# Designing a minibinder for an HPr family phosphocarrier protein

The surface covered by this 70-residue minibinder consisted of two helical stretches and their neighbouring loops on an HPr family phosphocarrier protein from a Planctomycetota bacterium. All structures and changes in binding here were computed, not measured.

Target sequence: MPVATGSDSLEMNNSNHIPTEPSLVRREVLVKNANGLHLLPCSLIARTVKEFDGTVKLFRGSQSANAKSIMDVIQLGAVCGTELVIEVEGHGASELMDRLEQLFADEFMTDR

Starting binder: SSEKRELVIRTYVAVALELVGGDPERLRRKAEIDVEILKEHYDFDEMSDEELEELARRLVRPSKRFFGLQ

The two are predicted to dock like this:
Amino acid sequence: MPVATGSDSLEMNNSNHIPTEPSLVRREVLVKNANGLHLLPCSLIARTVKEFDGTVKLFRGSQSANAKSIMDVIQLGAVCGTELVIEVEGHGASELMDRLEQLFADEFMTDR
Amino acid sequence: SSEKRELVIRTYVAVALELVGGDPERLRRKAEIDVEILKEHYDFDEMSDEELEELARRLVRPSKRFFGLQ
């Protein structure tokens, strides 16, 4: 009796396990770099999310920005100490969110 | 073209002076840095002068809080 060669992994990595619906993920981040979301960090955010097939938004209170647009993001005026909410919706949203959190945590690699 | 780059720089500095004042030479140095970043996202040679001027205004107006940070 063959048992569990790959059948028990149906939920883990059996062939094409594509979620039936896109994920929606929200997390809070803090702008920690001294100069805030000036143009260089905005450019890095936009490049990071450029190829993502879904929506990415940043919120500063009631103000929102499409993260794929450097002009939308700079308009938030997010200085050091600003709390933002990132909202990512789409296939792979959790992975993209992790990358975005790392950018904020690394202070946008401030040597740029 | 260098003319389009200079248009963006001049518009940037003019708007920044109007909004926050300060030293035009310092503002120009900041404009030169920011213009190089903008060029990574926009092809200035494919944009009209009016589009380039609006790009500069959109960049500077929301950024007025940053000019005080140095």
């Amino acid at each position: 009796m063959p048992v569990a060669t790959g059948s028990d992994s149906l939920e883990m990595n059996n062939s094409n396990h594509i979620p039936t619906e896109p994920s929606l993920v929200r997390r809070e981040v803090l702008v920690k770099n001294a100069n805030g979301l000036h143009l260089l960090p905005c450019s890095l955010i936009a490049r990071t999310v450029k190829e993502f097939d879904g929506t990415v938004k940043l919120f500063r209170g009631s103000q929102s920005a499409n993260a794929k647009s450097i002009m939308d993001v700079i308009q938030l005026g997010a200085v050091c100490g600003t709390e933002l909410v990132i909202e990512v919706e789409g296939h792979g949203a959790s992975e993209l969110m992790d990358r975005l959190e790392q950018l904020f945590a690394d202070e946008f690699m401030t040597d740029r | 073209s260098s003319e389009k780059r200079e248009l963006v720089i001049r518009t940037y500095v003019a708007v920044a002076l109007e909004l926050v004042g300060g030293d035009p030479e310092r503002l120009r140095r900041k404009a030169e840095i920011d213009v190089e970043i903008l060029k990574e996202h926009y092809d200035f040679d494919e944009m009209s002068d009016e589009e380039l001027e609006e790009l500069a205004r959109r960049l500077v107006r929301p950024s007025k809080r940053f000019f005080g940070l140095q």

The target's helices presented hydrophobic L39, L40, I70, M71 and I74 alongside polar S43, R47 and Q75, while its loops contributed A34 to H38 and G77 to V79. The binder lay against this surface with its second and third helices. Each trial made substitutions in the running best and was compared with it.

Trial 1. A56G/R58D left predicted affinity about the same. In the binder's third helix, position 56 had no steady target contact as either residue. R58 had only grazed target M71, D72 and Q75, and aspartate stayed similarly peripheral. The starting design remained the running best.

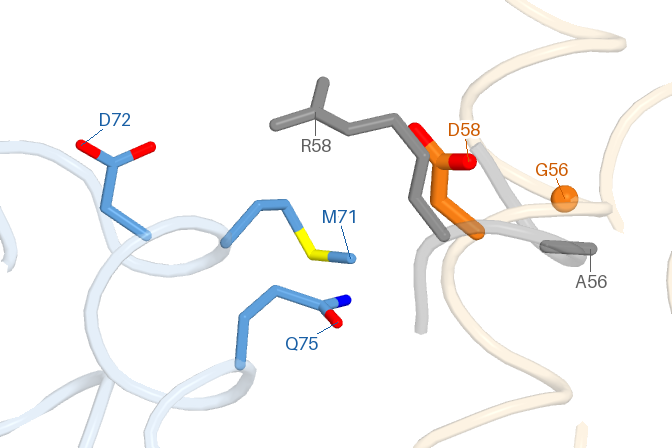
A56G/R58D near target M71, D72 and Q75, with old side chains gray, new ones orange and target residues blue. In every panel, a dashed line is a polar contact in that particular model; only those that persist from model to model count as bonds in the text.

Trial 2. With L38M/L59H, predicted affinity fell sharply. Binder L38, in the second helix, and L59, in the third, had both rested against target L39, with L59 also reaching M71. The variant could not be placed reliably. Polar histidine may have suited this greasy patch poorly, although the methionine could also have contributed.

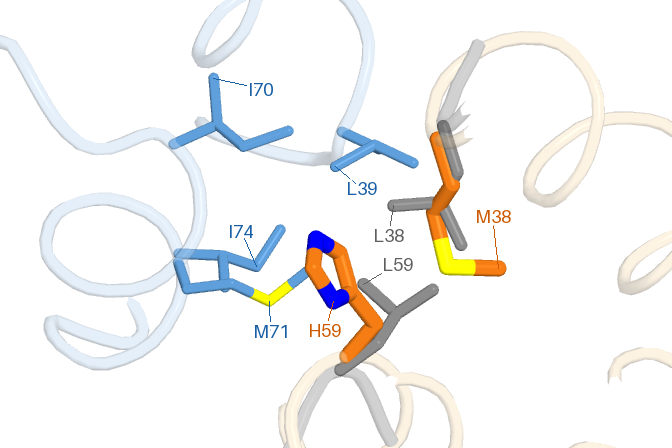
L38M/L59H laid onto the earlier pose, beside target L39, I70, M71 and I74.

Trial 3. H41F/L59V raised predicted affinity greatly. In the second helix, phenylalanine gave up histidine's hydrogen bond to target S43 but kept the packing against S43 and I70 and added A46. Valine preserved leucine's contacts with target L39 and M71, and binder R58 gained a backbone hydrogen bond to target Q75. A nonpolar ring plausibly fitted better between the target's alanine and isoleucine. Both substitutions were carried forward.

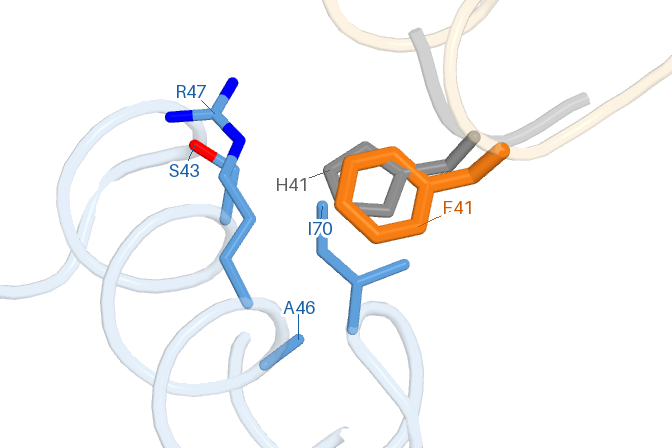
H41F among target S43, A46, R47 and I70.

Trial 4. D34H/I37K made the design far less likely to bind, by the model. Both original second-helix residues had packed against target L39, and I37 also against L40. No dependable pose emerged afterwards. Placing a charged lysine against those leucines was one likely cost.

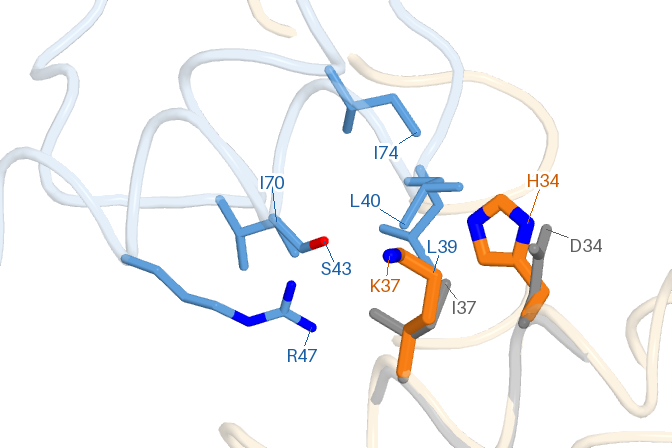
D34H/I37K laid onto the earlier pose, near target L39, L40 and S43.

Trial 5. L38H/F66W was far inferior by the score. Binder L38 had touched target L39, while F66, in the third helix, had lain against the target's G77, A78 and V79. The variant's placement was uncertain, so either histidine's polarity or tryptophan's bulk could have been responsible.

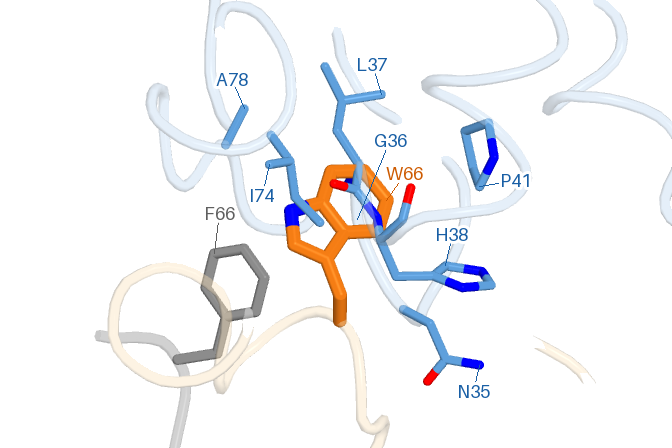
F66W laid onto the earlier pose, near target G36, L37, H38, I74 and A78.

Trial 6. Predicted affinity decreased with K30R/Y42K. Arginine, in the second helix, formed a hydrogen bond to target H38, which lysine had only brushed. In the following binder loop, however, Y42 had packed against target I70 and M71, whereas K42 scarcely reached M71. The lost aromatic packing may have outweighed the new bond.

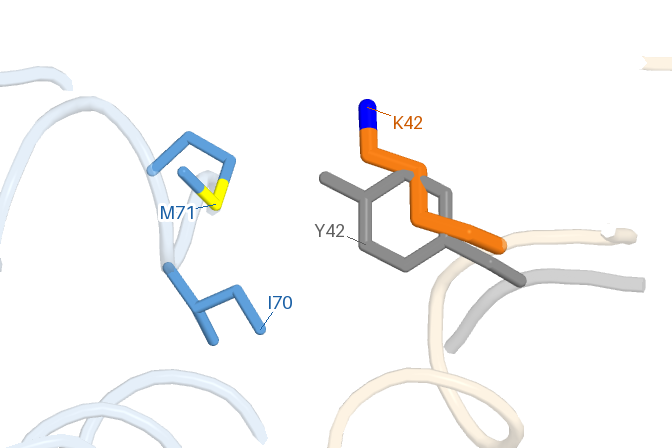
Y42K beside target I70 and M71.

Trial 7. R65K/F66Y was about level by the score. Lysine kept a positive charge near target R60. Tyrosine extended the ring's packing to target G36, L37 and H38 and hydrogen-bonded to the backbone of L37, I74, G77 and A78, while binder R58 lost its bond to target Q75. Burying a hydroxyl costs its bonds to water, which may explain why the richer contacts brought no gain.

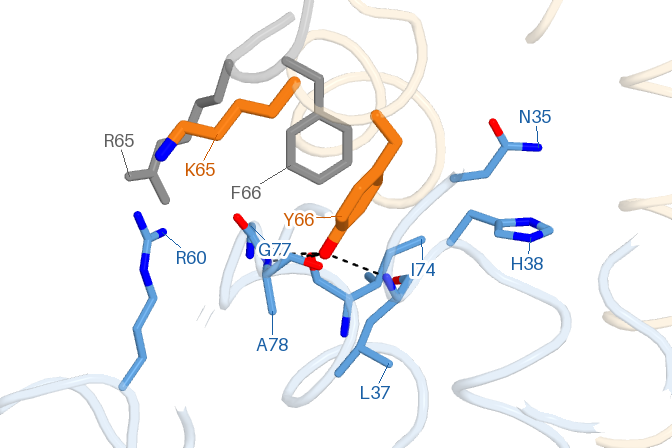
R65K/F66Y near target L37, R60, I74 and G77, with the old binder laid onto the new pose.

Trial 8. K30R/D34A was expected to hurt badly. Alanine hardly reached target L39, against which D34 had packed, and R30 found no steady partner. The pose shifted: binder L38 and V59 both left target L39, despite new contacts such as a salt bridge from binder R58 to target D72. K30R had caused no such shift in trial 6, suggesting that D34 helped seat the binder.

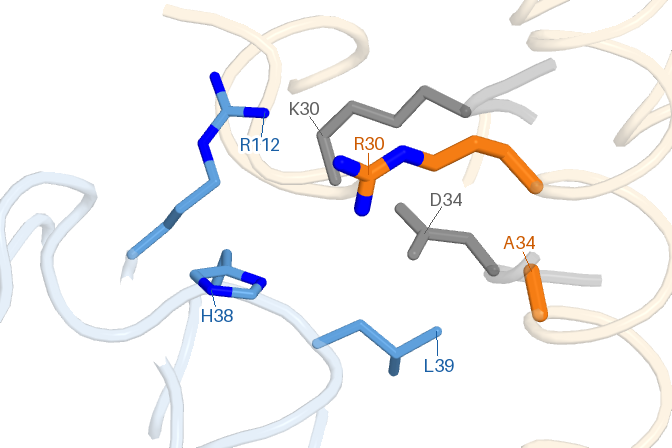
K30R/D34A with target H38, L39 and R112.

Trial 9. Predicted affinity fell with I37L/F66Y. Leucine still met target L39 and L40, and tyrosine bonded to the backbone of target L37 and I74, but binder Y42 lost its packing on target M71. Since F66Y had been tolerated in trial 7, the altered shape at binder position 37 was the likelier cause.

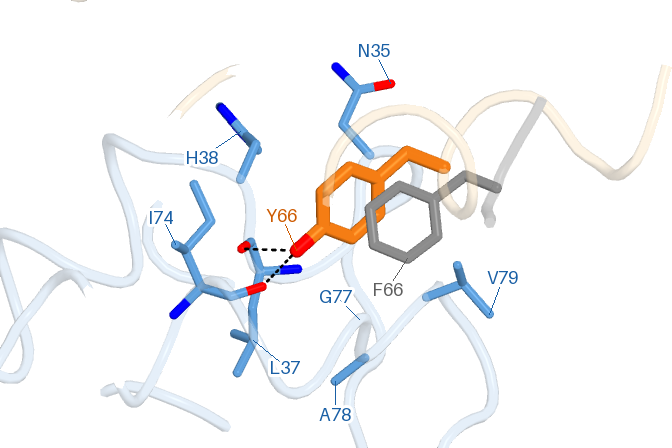
F66Y among target L37, H38, I74, G77 and V79.

Trial 10. P62K/S63A increased predicted affinity. In the third helix, lysine retained proline's packing against target I74 and Q75, added M71 and hydrogen-bonded to Q75. Alanine settled against target I74, where serine had made no steady contact. Binder F66 also gained target G36 and I74, and binder R65 bonded to the backbone of target G77, although binder R58 lost its contacts. Fuller coverage of the hydrophobic patch probably helped, and both substitutions joined the running best.

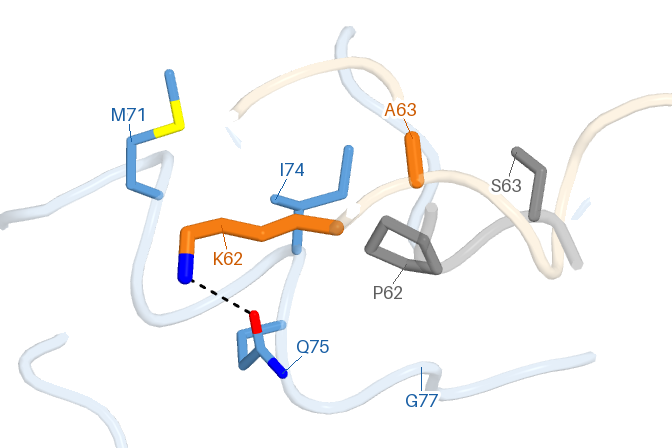
P62K/S63A beside target M71, I74, Q75 and G77.

Trial 11. F41Y/R65V left predicted affinity essentially unchanged. Tyrosine kept the packing on target A46 and I70 and bonded to the backbone of S43. Valine removed a like charge near target R60 and traded a hydrogen bond to G77 for packing against G77 and V79. Contacts lost by binder E40 and Q70 may have offset any benefit, and neither substitution was kept.

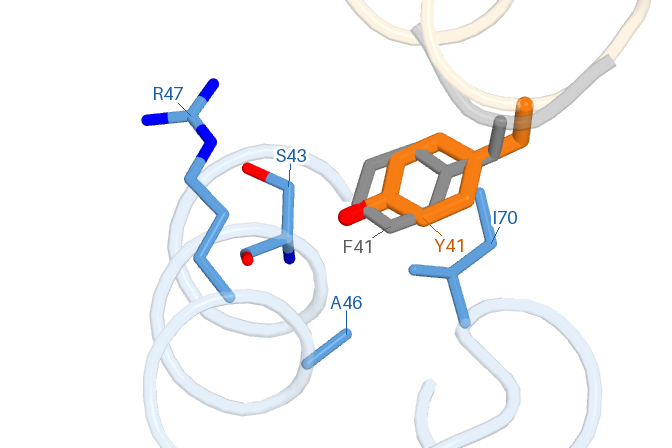
F41Y with target S43, A46, R47 and I70.

Trial 12. R58D/R65P was superior by the score. The contacts explained little: D58 only skimmed target M71, P65 only skimmed G77 and V79, and hydrogen bonds to target G77 and Q75 disappeared. Removing repulsion from target R60 might have helped, but valine had done that in trial 11 without a net gain. Proline's restricted backbone was another possibility. The pair was carried forward.

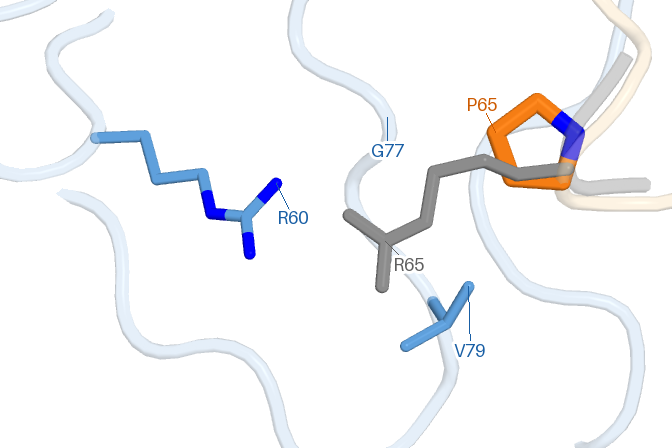
R65P near target R60, G77 and V79.

Trial 13. With I37N/L38Y, predicted affinity decreased steeply. Binder I37 and L38 had together covered target L39 and L40, and the variant had no trustworthy pose. A polar amide and a bulky ring were presumably poor replacements for aliphatic side chains facing leucines.

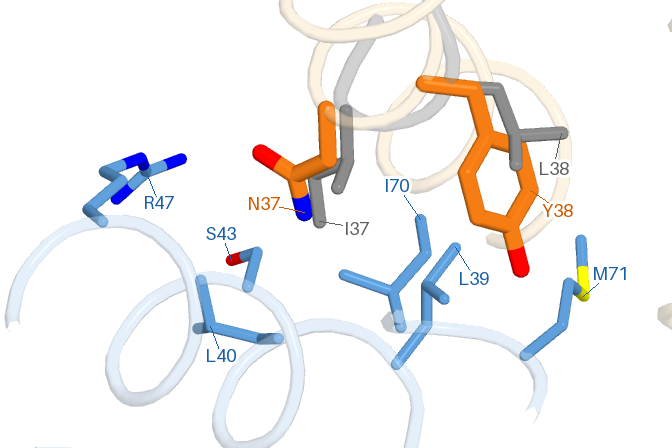
I37N/L38Y laid onto the earlier pose, near target L39, L40, I70 and M71.

Trial 14. K62E/F66Y was much less likely to bind, by the model. Glutamate kept target I74 and Q75 but lost M71, while binder V59 and A63 came away from target L39 and I74, respectively. Tyrosine made the same backbone bonds as in trial 7. That pointed toward the shorter, negatively charged glutamate as the source of the looser packing.

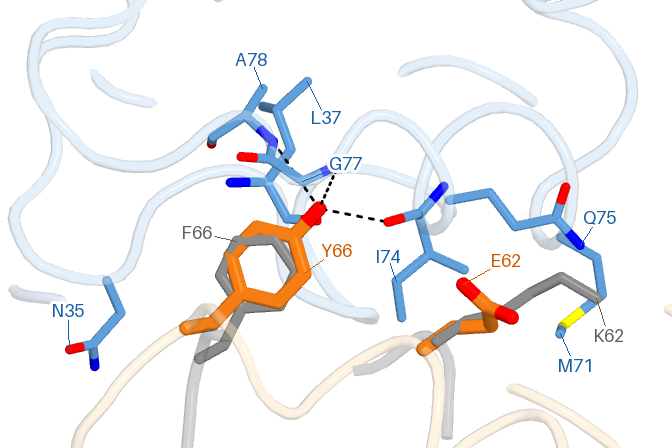
K62E/F66Y with target L37, M71, I74, Q75 and G77.

Trial 15. V59L/A63S was expected neither to help nor to hurt. Both were reversions: leucine met target L39 and M71 as valine had, while serine only brushed I74, and binder K62 regained its bond to target Q75. The running best stood, and the result suggested that H41F and P62K had mattered more than their partners in trials 3 and 10.

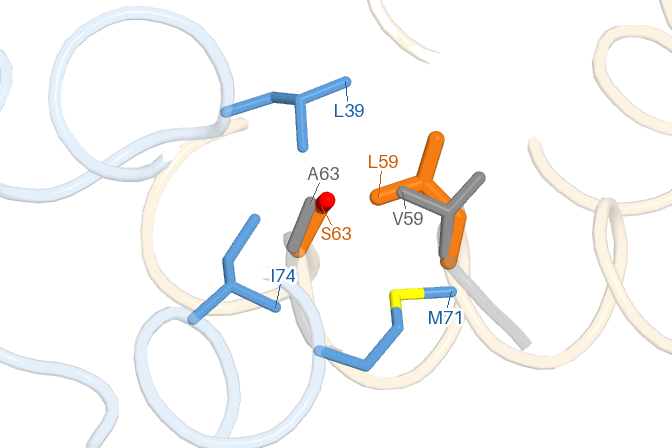
V59L/A63S beside target L39, M71 and I74.

Trial 16. Predicted affinity held steady with V15A/A63S. Position 15, in the binder's first helix, had no lasting target contact before or after. Serine again loosened the contact with target I74 at little apparent cost. Neither substitution was retained.

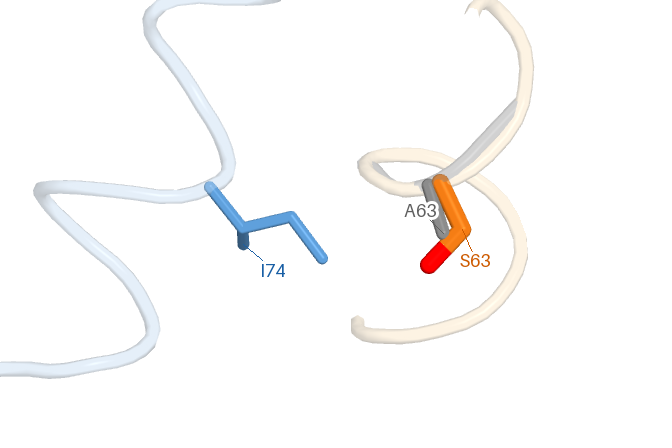
A63S next to target I74.

Trial 17. F66Y/L69N was about as likely to bind as the running best, by the model. Tyrosine kept phenylalanine's packing and added its familiar bonds to the target backbone. In the binder's tail, L69 had rested on target N35, while asparagine only grazed A34, N35 and V79. The effects may have been small or may have cancelled, and the pair was dropped.

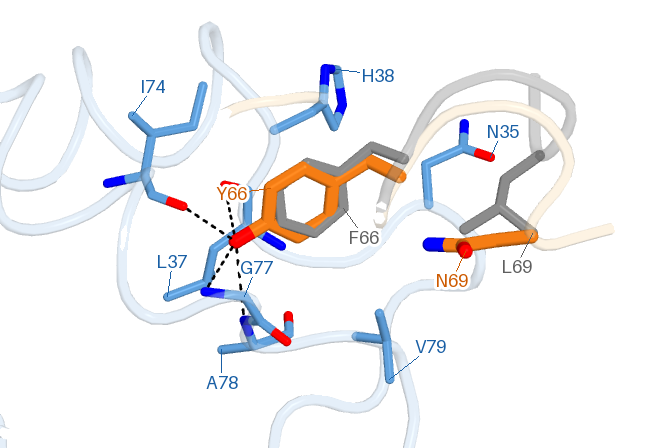
F66Y/L69N among target N35, L37, I74, G77 and V79.

Trial 18. A63M/F66L was inferior by the score. Methionine still packed against target I74, but leucine held only target H38 and V79, losing G36, L37, I74, G77 and A78. The smaller side chain seemed unable to span the target's loops as a flat ring did.

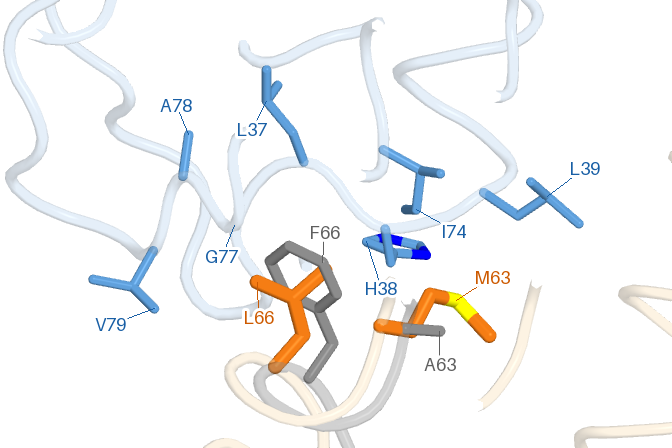
A63M/F66L with target L37, H38, I74, G77, A78 and V79.

Trial 19. Predicted affinity fell a long way with Y42R/K62V. Binder Y42 had by now only lightly touched target I70 and M71, and arginine made no steady contact. Valine kept target I74 and Q75 but lost M71, and binder V59 left target L39. This echoed trial 14, although a positive residue at binder position 42 had also accompanied the decline in trial 6.

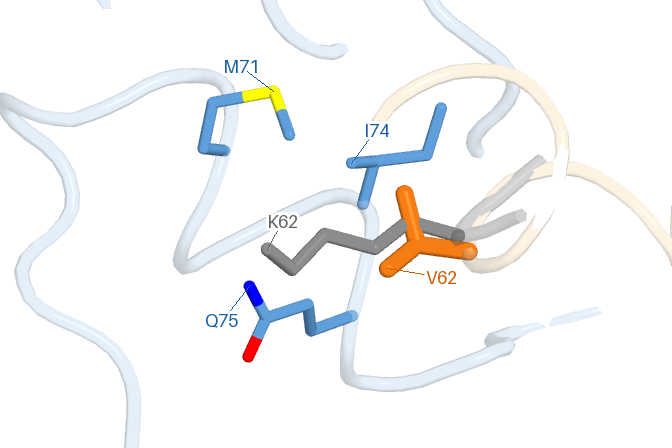
K62V beside target M71, I74 and Q75.

The overall best was the design from trial 12, carrying H41F/R58D/L59V/P62K/S63A/R65P. Its predicted affinity was far above that of the start, and its interface was modelled with confidence.

Final binder: SSEKRELVIRTYVAVALELVGGDPERLRRKAEIDVEILKEFYDFDEMSDEELEELARDVVRKAKPFFGLQ

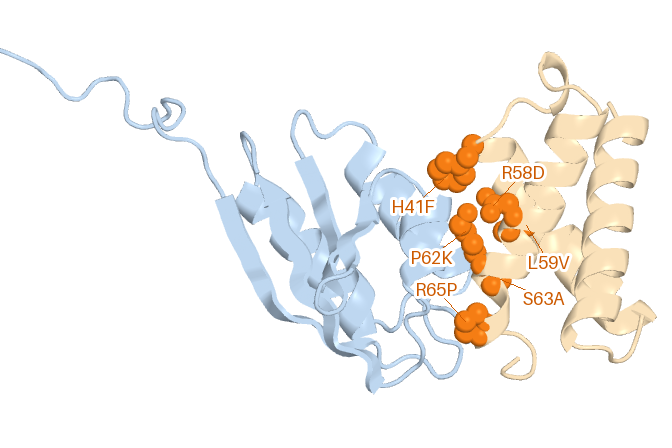
The final complex, with the target pale blue, the binder pale orange and side chains that differ from the start as orange spheres.

The predictions favored a binder that covered target L39 and L40 with D34, I37 and L38, supported by valine or leucine at 59. They also favored aromatic rings at binder position 41, against target A46 and I70, and at position 66, across the target's loops. Phenylalanine sufficed at both, with no clear advantage from tyrosine's hydrogen bonds. Lysine was preferred at binder position 62, apparently for its reach across target M71, I74 and Q75. Alanine or serine served at binder position 63, and D58 with P65 helped as a pair.

The changes to avoid, all judged from paired substitutions, were polar or charged replacements at binder positions 37, 38 and 59, the loss of D34, a positive residue in place of Y42, glutamate or valine at 62, and leucine at 66. Even the conservative I37L was suspect. Overall, the predictions favored close hydrophobic coverage of this surface over extra hydrogen bonds.